# Mutating a nanobody against a methyltransferase domain protein

The target was a methyltransferase type 11 domain-containing protein.

Target sequence: MKRILDVCCGSKMFYFNKNNPLVHFNDIRKLEEPLCDGRMLKIDPDTQWDFRHLPVPDNTYDMVVFDPPHLVKVGDNSWLAKKYGKLPPEWKPYLKQGFDECMRVLKPYGTLVFKWNETDIKQKELFEVLDTIPIFGDKGRGNKTYWFVFMKESEKE

Starting nanobody, numbered sequentially along its chain: QVQLQESGGGLVQAGGSLRLSCKASGILFSRFDVTWYRQAPGKERELVALITPRGRTFTVDSVKGRFTISRDNVQNTVYLEMNNLKPEDTAVYYCNAQPRSTYRPYWGQGTQVTVSS

Folding the sequences together gives this model.
Amino acid sequence: MKRILDVCCGSKMFYFNKNNPLVHFNDIRKLEEPLCDGRMLKIDPDTQWDFRHLPVPDNTYDMVVFDPPHLVKVGDNSWLAKKYGKLPPEWKPYLKQGFDECMRVLKPYGTLVFKWNETDIKQKELFEVLDTIPIFGDKGRGNKTYWFVFMKESEKE
Amino acid sequence: QVQLQESGGGLVQAGGSLRLSCKASGILFSRFDVTWYRQAPGKERELVALITPRGRTFTVDSVKGRFTISRDNVQNTVYLEMNNLKPEDTAVYYCNAQPRSTYRPYWGQGTQVTVSS
Repeated sequence: MKRILDVCCGSKMFYFNKNNPLVHFNDIRKLEEPLCDGRMLKIDPDTQWDFRHLPVPDNTYDMVVFDPPHLVKVGDNSWLAKKYGKLPPEWKPYLKQGFDECMRVLKPYGTLVFKWNETDIKQKELFEVLDTIPIFGDKGRGNKTYWFVFMKESEKE
Repeated sequence: QVQLQESGGGLVQAGGSLRLSCKASGILFSRFDVTWYRQAPGKERELVALITPRGRTFTVDSVKGRFTISRDNVQNTVYLEMNNLKPEDTAVYYCNAQPRSTYRPYWGQGTQVTVSS
């Protein structure tokens, strides 16, 4: 059984082993397209679920990786939008719904690893939208890409 | 057992107002993310407005300035004040409550809102 869900795996660029047997790779996209710089973008997930409506029972995974789109101010057909995805205009409820679904499918005390980039939206605004803060993470020293770690609470121990 | 009961729907002329209520039993709304969704015939259910345990509110752009979500902790009730209603607001409106401990949502049965032109 796969213990980890990556809900927006993209090209799996952060995995040392892109065939890691522990990971269920999900992305709503499935594509293979050239980028403007000539590189091929390949997004080939195990499933194409919308992370706002995961067809997964409560309390299923030990860990969820959430690397959602973070760009708003790019063209729909730009290579950045193709590579990273683009947030819809209603990005606040979109991200909140996604975060909540990731937390729902986590086991009690499960770990959510949230990747974020502050190019368009700052982390302070993101945390206000989620109405919660991570346990720990990169608090931003010169790099606009951060990893945040959240833990799902238990109903009862 | 947890139950959410919507009320306040009905038929209204365009430009009119309605106030929807979602009353809860078995939970305290002050500890939940509470969301109003709506679903028009043949369309997907869509988020309309949300209020968090800390009292932060969000509304979608299509209803911003017309709809307001609020919470009355004494009555354990969440409201949706709907003003300047338009025919495109016609839908079944659903109350959704989601605890931060499980994130498993509870749903009400829905209340019909019909806006005639």

All structures and binding outcomes here were computed by a predictive model, and none was measured experimentally.

## CDR3 and the surface around target K96 and D131

Mutant 1 changed the binder from P to D at position 99 and R to K at position 100, both in CDR3. The pair was predicted to be advantageous. Binder R100 had made a salt bridge with target D131 and a hydrogen bond to its backbone. Lysine bonded to the backbone of target L130 instead, still close to the like charge of target K96. Binder P99 had no stable partner, and aspartate sat near the similarly negative target E155. These contacts did not explain the gain. Mutant 1 became the incumbent.

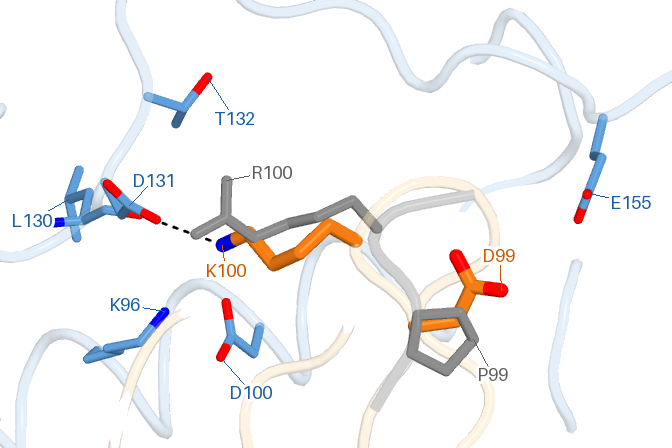
R to K at position 100 and P to D at position 99, with old side chains gray, new ones orange, and target residues including K96, L130, D131 and E155 blue. Only one of the repeated predictions is pictured each time, with dashes for its possible hydrogen bonds; the text follows the consensus of the predictions, so the two can differ.

Mutant 2 combined D to N at position 33, D to P at position 99, K to R at position 100 and P to L at position 105. It was expected to hurt badly. In the incumbent, D33 of CDR1 formed a salt bridge with target K96, and binder P105 rested against target R104. The mutant could not be placed reliably on the target, so its contacts were unknown, and it was dropped.

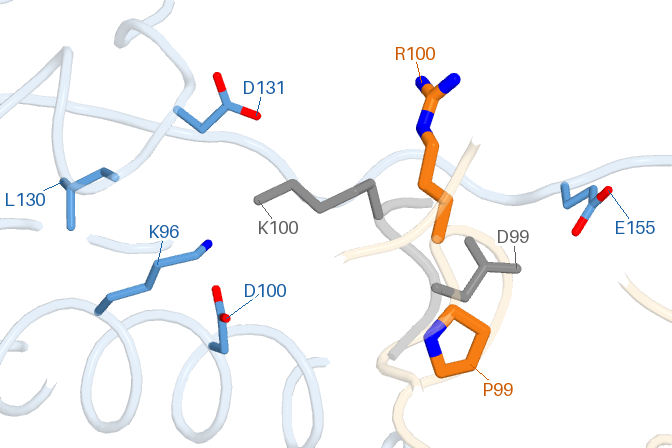
K to R at position 100 and D to P at position 99, overlaid on the incumbent's pose near target K96, D131 and E155.

Mutant 3 carried L to D at position 50, D to L at position 99, T to K at position 102 and Y to W at position 103. The set was predicted to be severely damaging and was discarded. Binder L50 in CDR2 had lain against target K96, binder T102 had made a backbone hydrogen bond to target K152, and binder Y103 had nestled against helical target residues D100, M103 and R104. No dependable complex emerged to show which change mattered.

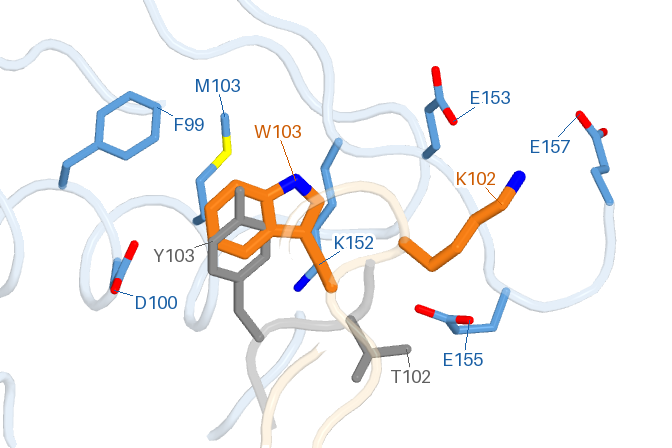
Y to W at position 103 and T to K at position 102, with target D100, M103 and K152.

Mutant 4 made D to N at position 33 and K to R at position 100, which together were expected to hurt. Asparagine traded the salt bridge with target K96 for a hydrogen bond to target D100, while arginine moved the backbone bond from target L130 to D131. Neutralizing binder D33 removed a negative charge near acidic target D100 and D131, but the lost bridge may have been worth more. The incumbent stayed. Mutant 2 had fared worse still, suggesting an added cost from its mutations at positions 99 and 105 taken together.

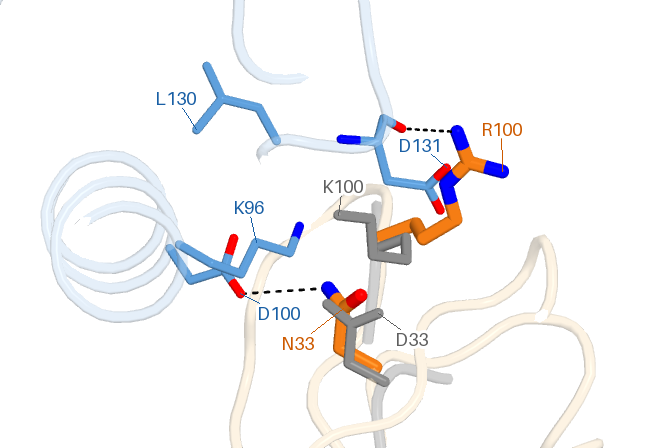
D to N at position 33 and K to R at position 100, with target K96, D100, L130 and D131.

## The CDR loops at target P93 and E157

Mutant 5 introduced V to M at position 34, R to K at position 54, F to Y at position 58 and P to Q at position 105. This combination was expected to help, and it became the incumbent. Binder F58 had contacted target K92 and V129, whereas tyrosine lay against K92 and P93. Glutamine kept the contact with target R104 and added a hydrogen bond to target E101, which a proline side chain cannot supply.

Position 34 had no lasting contact either way, and position 54 lost its packing and salt bridge with target D131. Elsewhere, binder T102 reached target E155, while binder L47 and R56 stopped packing against target P93 and E128, respectively. The new ring contact or hydrogen bond may have outweighed the losses.

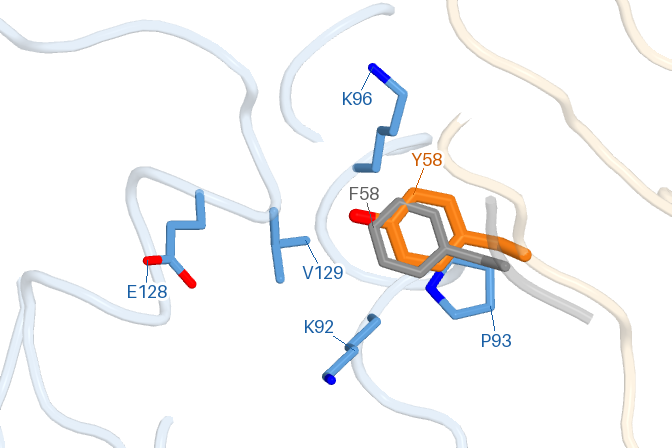
F to Y at position 58, with target K92, P93 and V129.

Mutant 6 brought L to I at position 28, R to N at position 31 and D to P at position 99. It was predicted to be advantageous, and all three mutations were carried forward. None of the old residues had a stable partner in the incumbent. Afterward, binder I28 grazed target E157, binder N31 remained unengaged, and the restored proline sat against target E157.

Binder K100 gained a hydrogen bond to the backbone of target D131 and no longer lay near target K96. Binder L47 regained target P93, although binder Q105 lost its bond to target E101. Proline may have steadied CDR3 in this background, but its effect was not isolated.

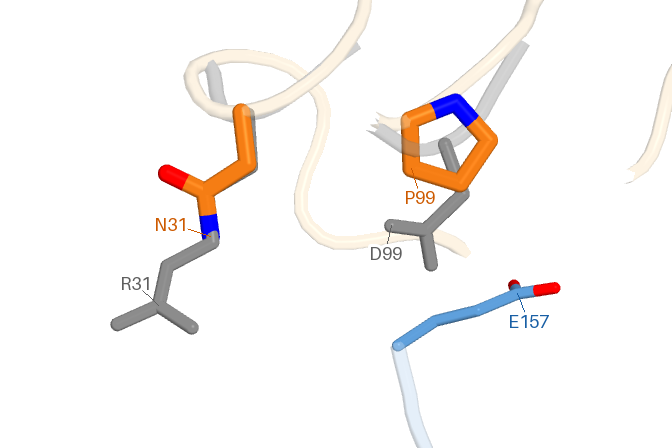
R to N at position 31 and D to P at position 99, with target E157.

## CDR3 against the target helix and C-terminal tail

Mutant 7 paired S to Q at position 101 with Y to V at position 103, and was predicted to be highly damaging. Binder S101 had hydrogen-bonded to the backbone of target K156, and the tyrosine had covered target D100, M103 and R104. Valine offers much less packing surface, a possible cause, though the mutant's placement was too uncertain to tell. Neither mutation was kept.

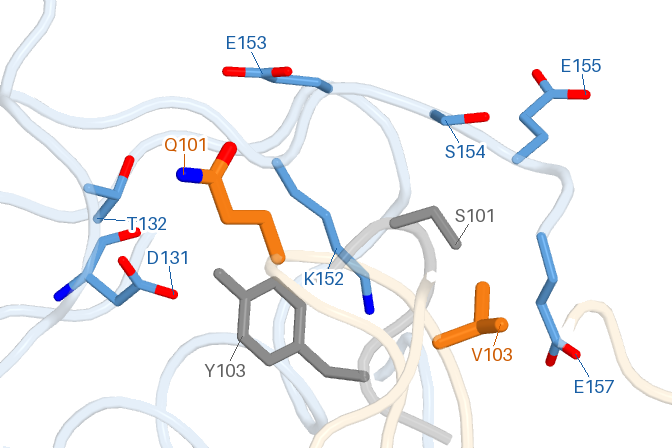
S to Q at position 101 and Y to V at position 103, overlaid on the incumbent's pose near target D131, K152 and E155.

Mutant 8 contained D to Y at position 33, P to H at position 99, T to H at position 102 and Y to K at position 103. These were expected to hurt greatly and were rejected. Binder T102 had by now settled along target E155, K156 and E157, with hydrogen bonds to target K152 and E157. The mutations replaced that residue along with the partners of target K96 and M103, and no credible bound arrangement resulted.

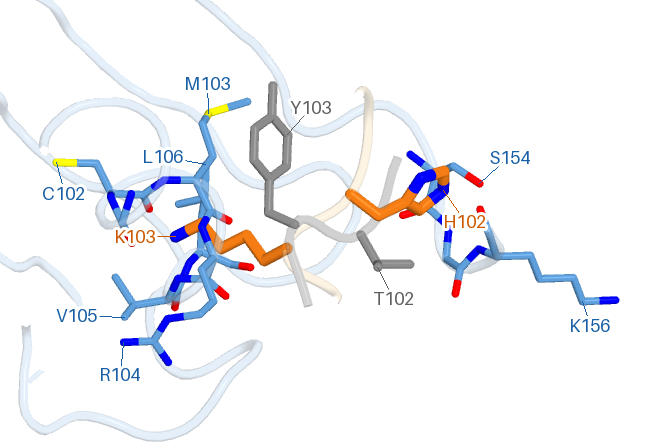
Y to K at position 103 and T to H at position 102, overlaid on the incumbent's pose near target M103, R104 and E155.

In mutant 9, L to S at position 50, Y to Q at position 58 and Y to T at position 103 were predicted to be very damaging. The old side chains had leaned on target K92, P93, K96, D100, M103 and R104. Smaller polar replacements plausibly covered this helical surface poorly, but their contacts could not be established. The incumbent stood.

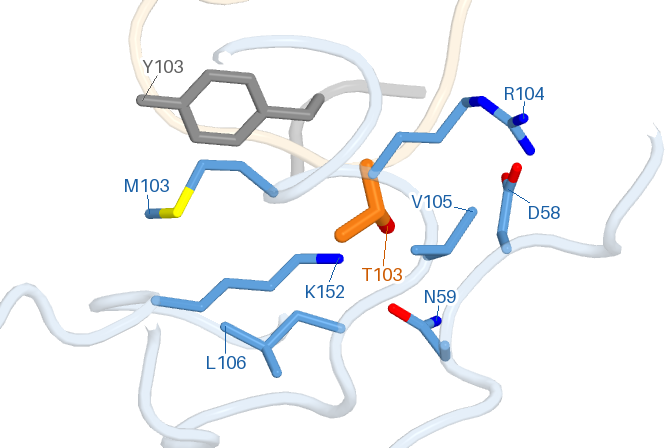
Y to T at position 103, overlaid on the incumbent's pose near target M103, R104 and K152.

Mutant 10 comprised K to R at position 100, T to V at position 102, Y to K at position 103 and Y to V at position 106. It was expected to hurt severely and was set aside. Binder K100 had formed a salt bridge with target D131, and binder T102 and Y106 had both hydrogen-bonded to target E157. Valine has no hydroxyl to offer a carboxylate, though without a trustworthy complex that explanation remained tentative.

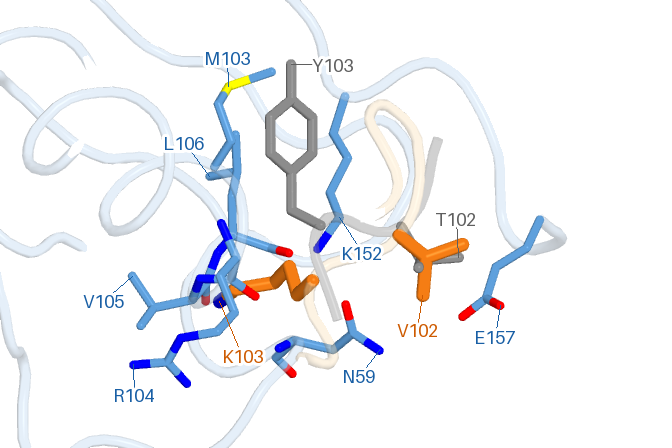
T to V at position 102 and Y to K at position 103, overlaid on the incumbent's pose near target M103, K152 and E157.

Mutant 11 made D to E at position 33, S to Y at position 101, T to I at position 102 and Y to R at position 103. Heavy damage was predicted, and the incumbent was retained. The mutant's binding geometry was unresolved. Larger residues may have fitted poorly where serine and threonine had met the target's tail, and arginine may have been repelled by target R104.

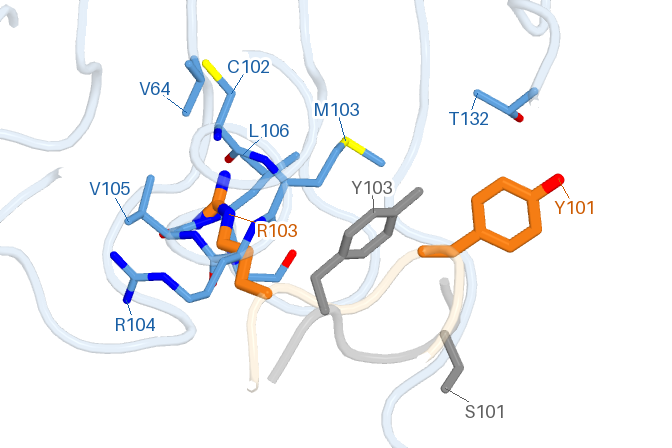
Y to R at position 103 and S to Y at position 101, overlaid on the incumbent's pose near target M103, R104 and T132.

## The helical face from target K92 to R104

Mutant 12 combined L to I at position 50, Q to K at position 98 and R to E at position 104. It was predicted to be strongly damaging and was not kept. Isoleucine preserved the contact with target K96. Binder Q98 had skimmed target D100 and R104, whereas lysine pressed against target D100. Binder R104 had brushed target D58 and E157, and glutamate retained only a faint contact with D58. Framework Y37 also lost its hydrogen bond to target Q97. That loss and the charge reversal near acidic residues were both plausible causes.

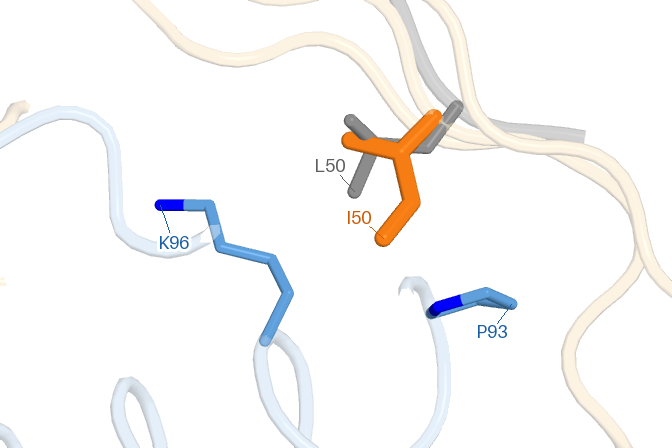
L to I at position 50, with target P93 and K96.

Mutant 13, with Y to F at position 103 and Y to R at position 106, was expected to hurt substantially. Phenylalanine kept the ring that had met target D100, M103 and R104 but lacked its hydroxyl, while arginine replaced the tyrosine that had held target E157. No reliable complex was obtained, either mutation could have been responsible, and both were dropped.

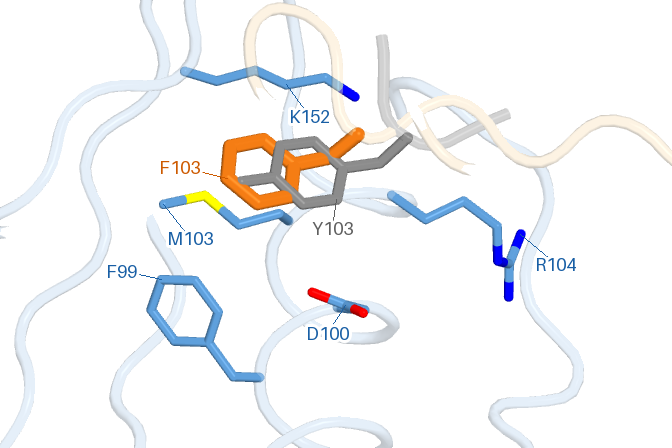
Y to F at position 103, with target D100, M103 and R104.

Mutant 14 carried I to M at position 28, D to Y at position 33, L to V at position 50 and S to G at position 101. The predicted damage was large, so the incumbent remained. The mutations removed the acid facing target K96 and shortened the hydrophobic residue beside it. Glycine may also have loosened CDR3 near target K156, but the new contacts could not be read with confidence.

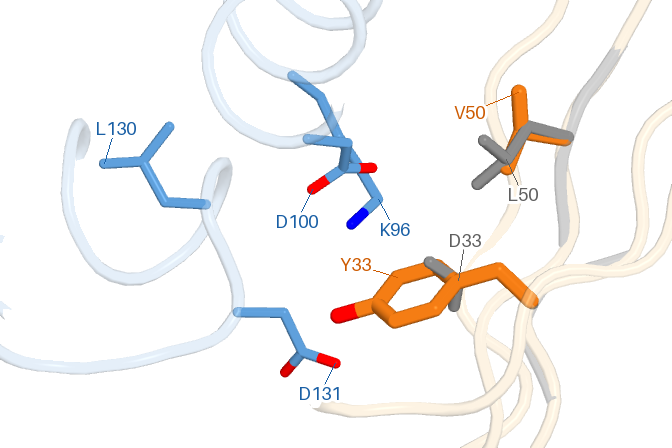
D to Y at position 33 and L to V at position 50, overlaid on the incumbent's pose near target K96, D100 and D131.

Mutant 15 introduced P to R at position 53, Y to H at position 103 and R to Y at position 104. It was expected to hurt markedly and was discarded. Binder P53 had only grazed target D131, and binder R104 was similarly peripheral. This made the well-packed tyrosine a natural suspect, although no convincing placement was available to check it.

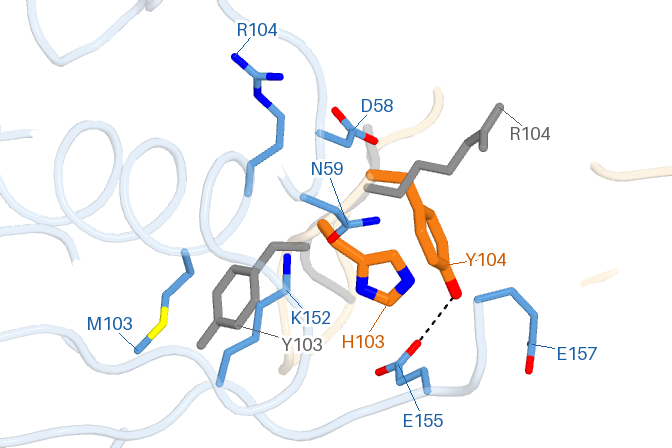
Y to H at position 103 and R to Y at position 104, with target D58, M103, R104 and E157.

Mutant 16 made T to S at position 52, Y to N at position 58 and S to T at position 101. It was predicted to be damaging, and the incumbent held. Position 52 kept a light contact with target D131 but lost one with target K96, and binder T101 preserved the bond to the backbone of target K156. Asparagine merely brushed target K92, where tyrosine had covered both K92 and P93, so lost aromatic packing seemed the likeliest cost.

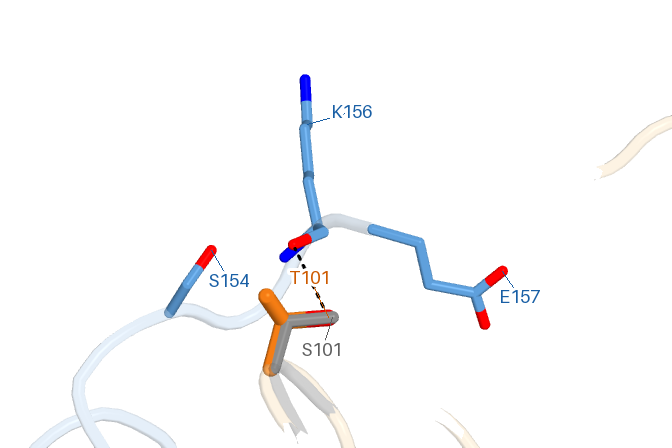
S to T at position 101, with target S154, K156 and E157.

## The whole interface

The best design was mutant 6: QVQLQESGGGLVQAGGSLRLSCKASGIIFSNFDMTWYRQAPGKERELVALITPKGRTYTVDSVKGRFTISRDNVQNTVYLEMNNLKPEDTAVYYCNAQPKSTYRQYWGQGTQVTVSS

It was predicted to bind far better than the starting nanobody, with a confidently modelled interface. Its new residues were I28, N31, M34, K54, Y58, K100 and Q105, while position 99 had returned to proline.

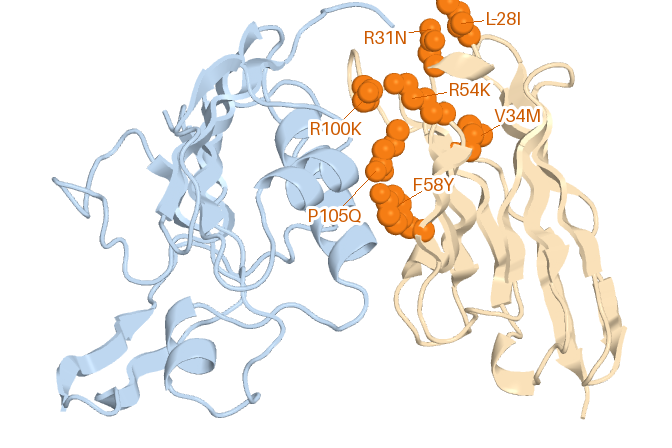
The whole final complex, with the target pale blue, the binder pale orange and side chains that differ from the start as orange spheres.

Every mutant carried several mutations, so preferences at single positions remained inferences. Along the target helix, the predictions favored an aromatic ring at binder position 58 against target K92 and P93, aspartate at 33 and leucine at 50 around target K96, and tyrosine at 103 against target D100, M103 and R104. Framework Y37 and L47 supported this face at target Q97.

Toward the target's loops, they favored lysine at binder position 100 for target D131, small hydroxyl-bearing residues at 101 and 102 along the tail, and tyrosine at 106 for target E157. They disfavored combinations that replaced binder D33, L50 or Y103, removed the ring at 58, restored arginine at 100, enlarged the residues at 101 and 102, or placed an acid at 104.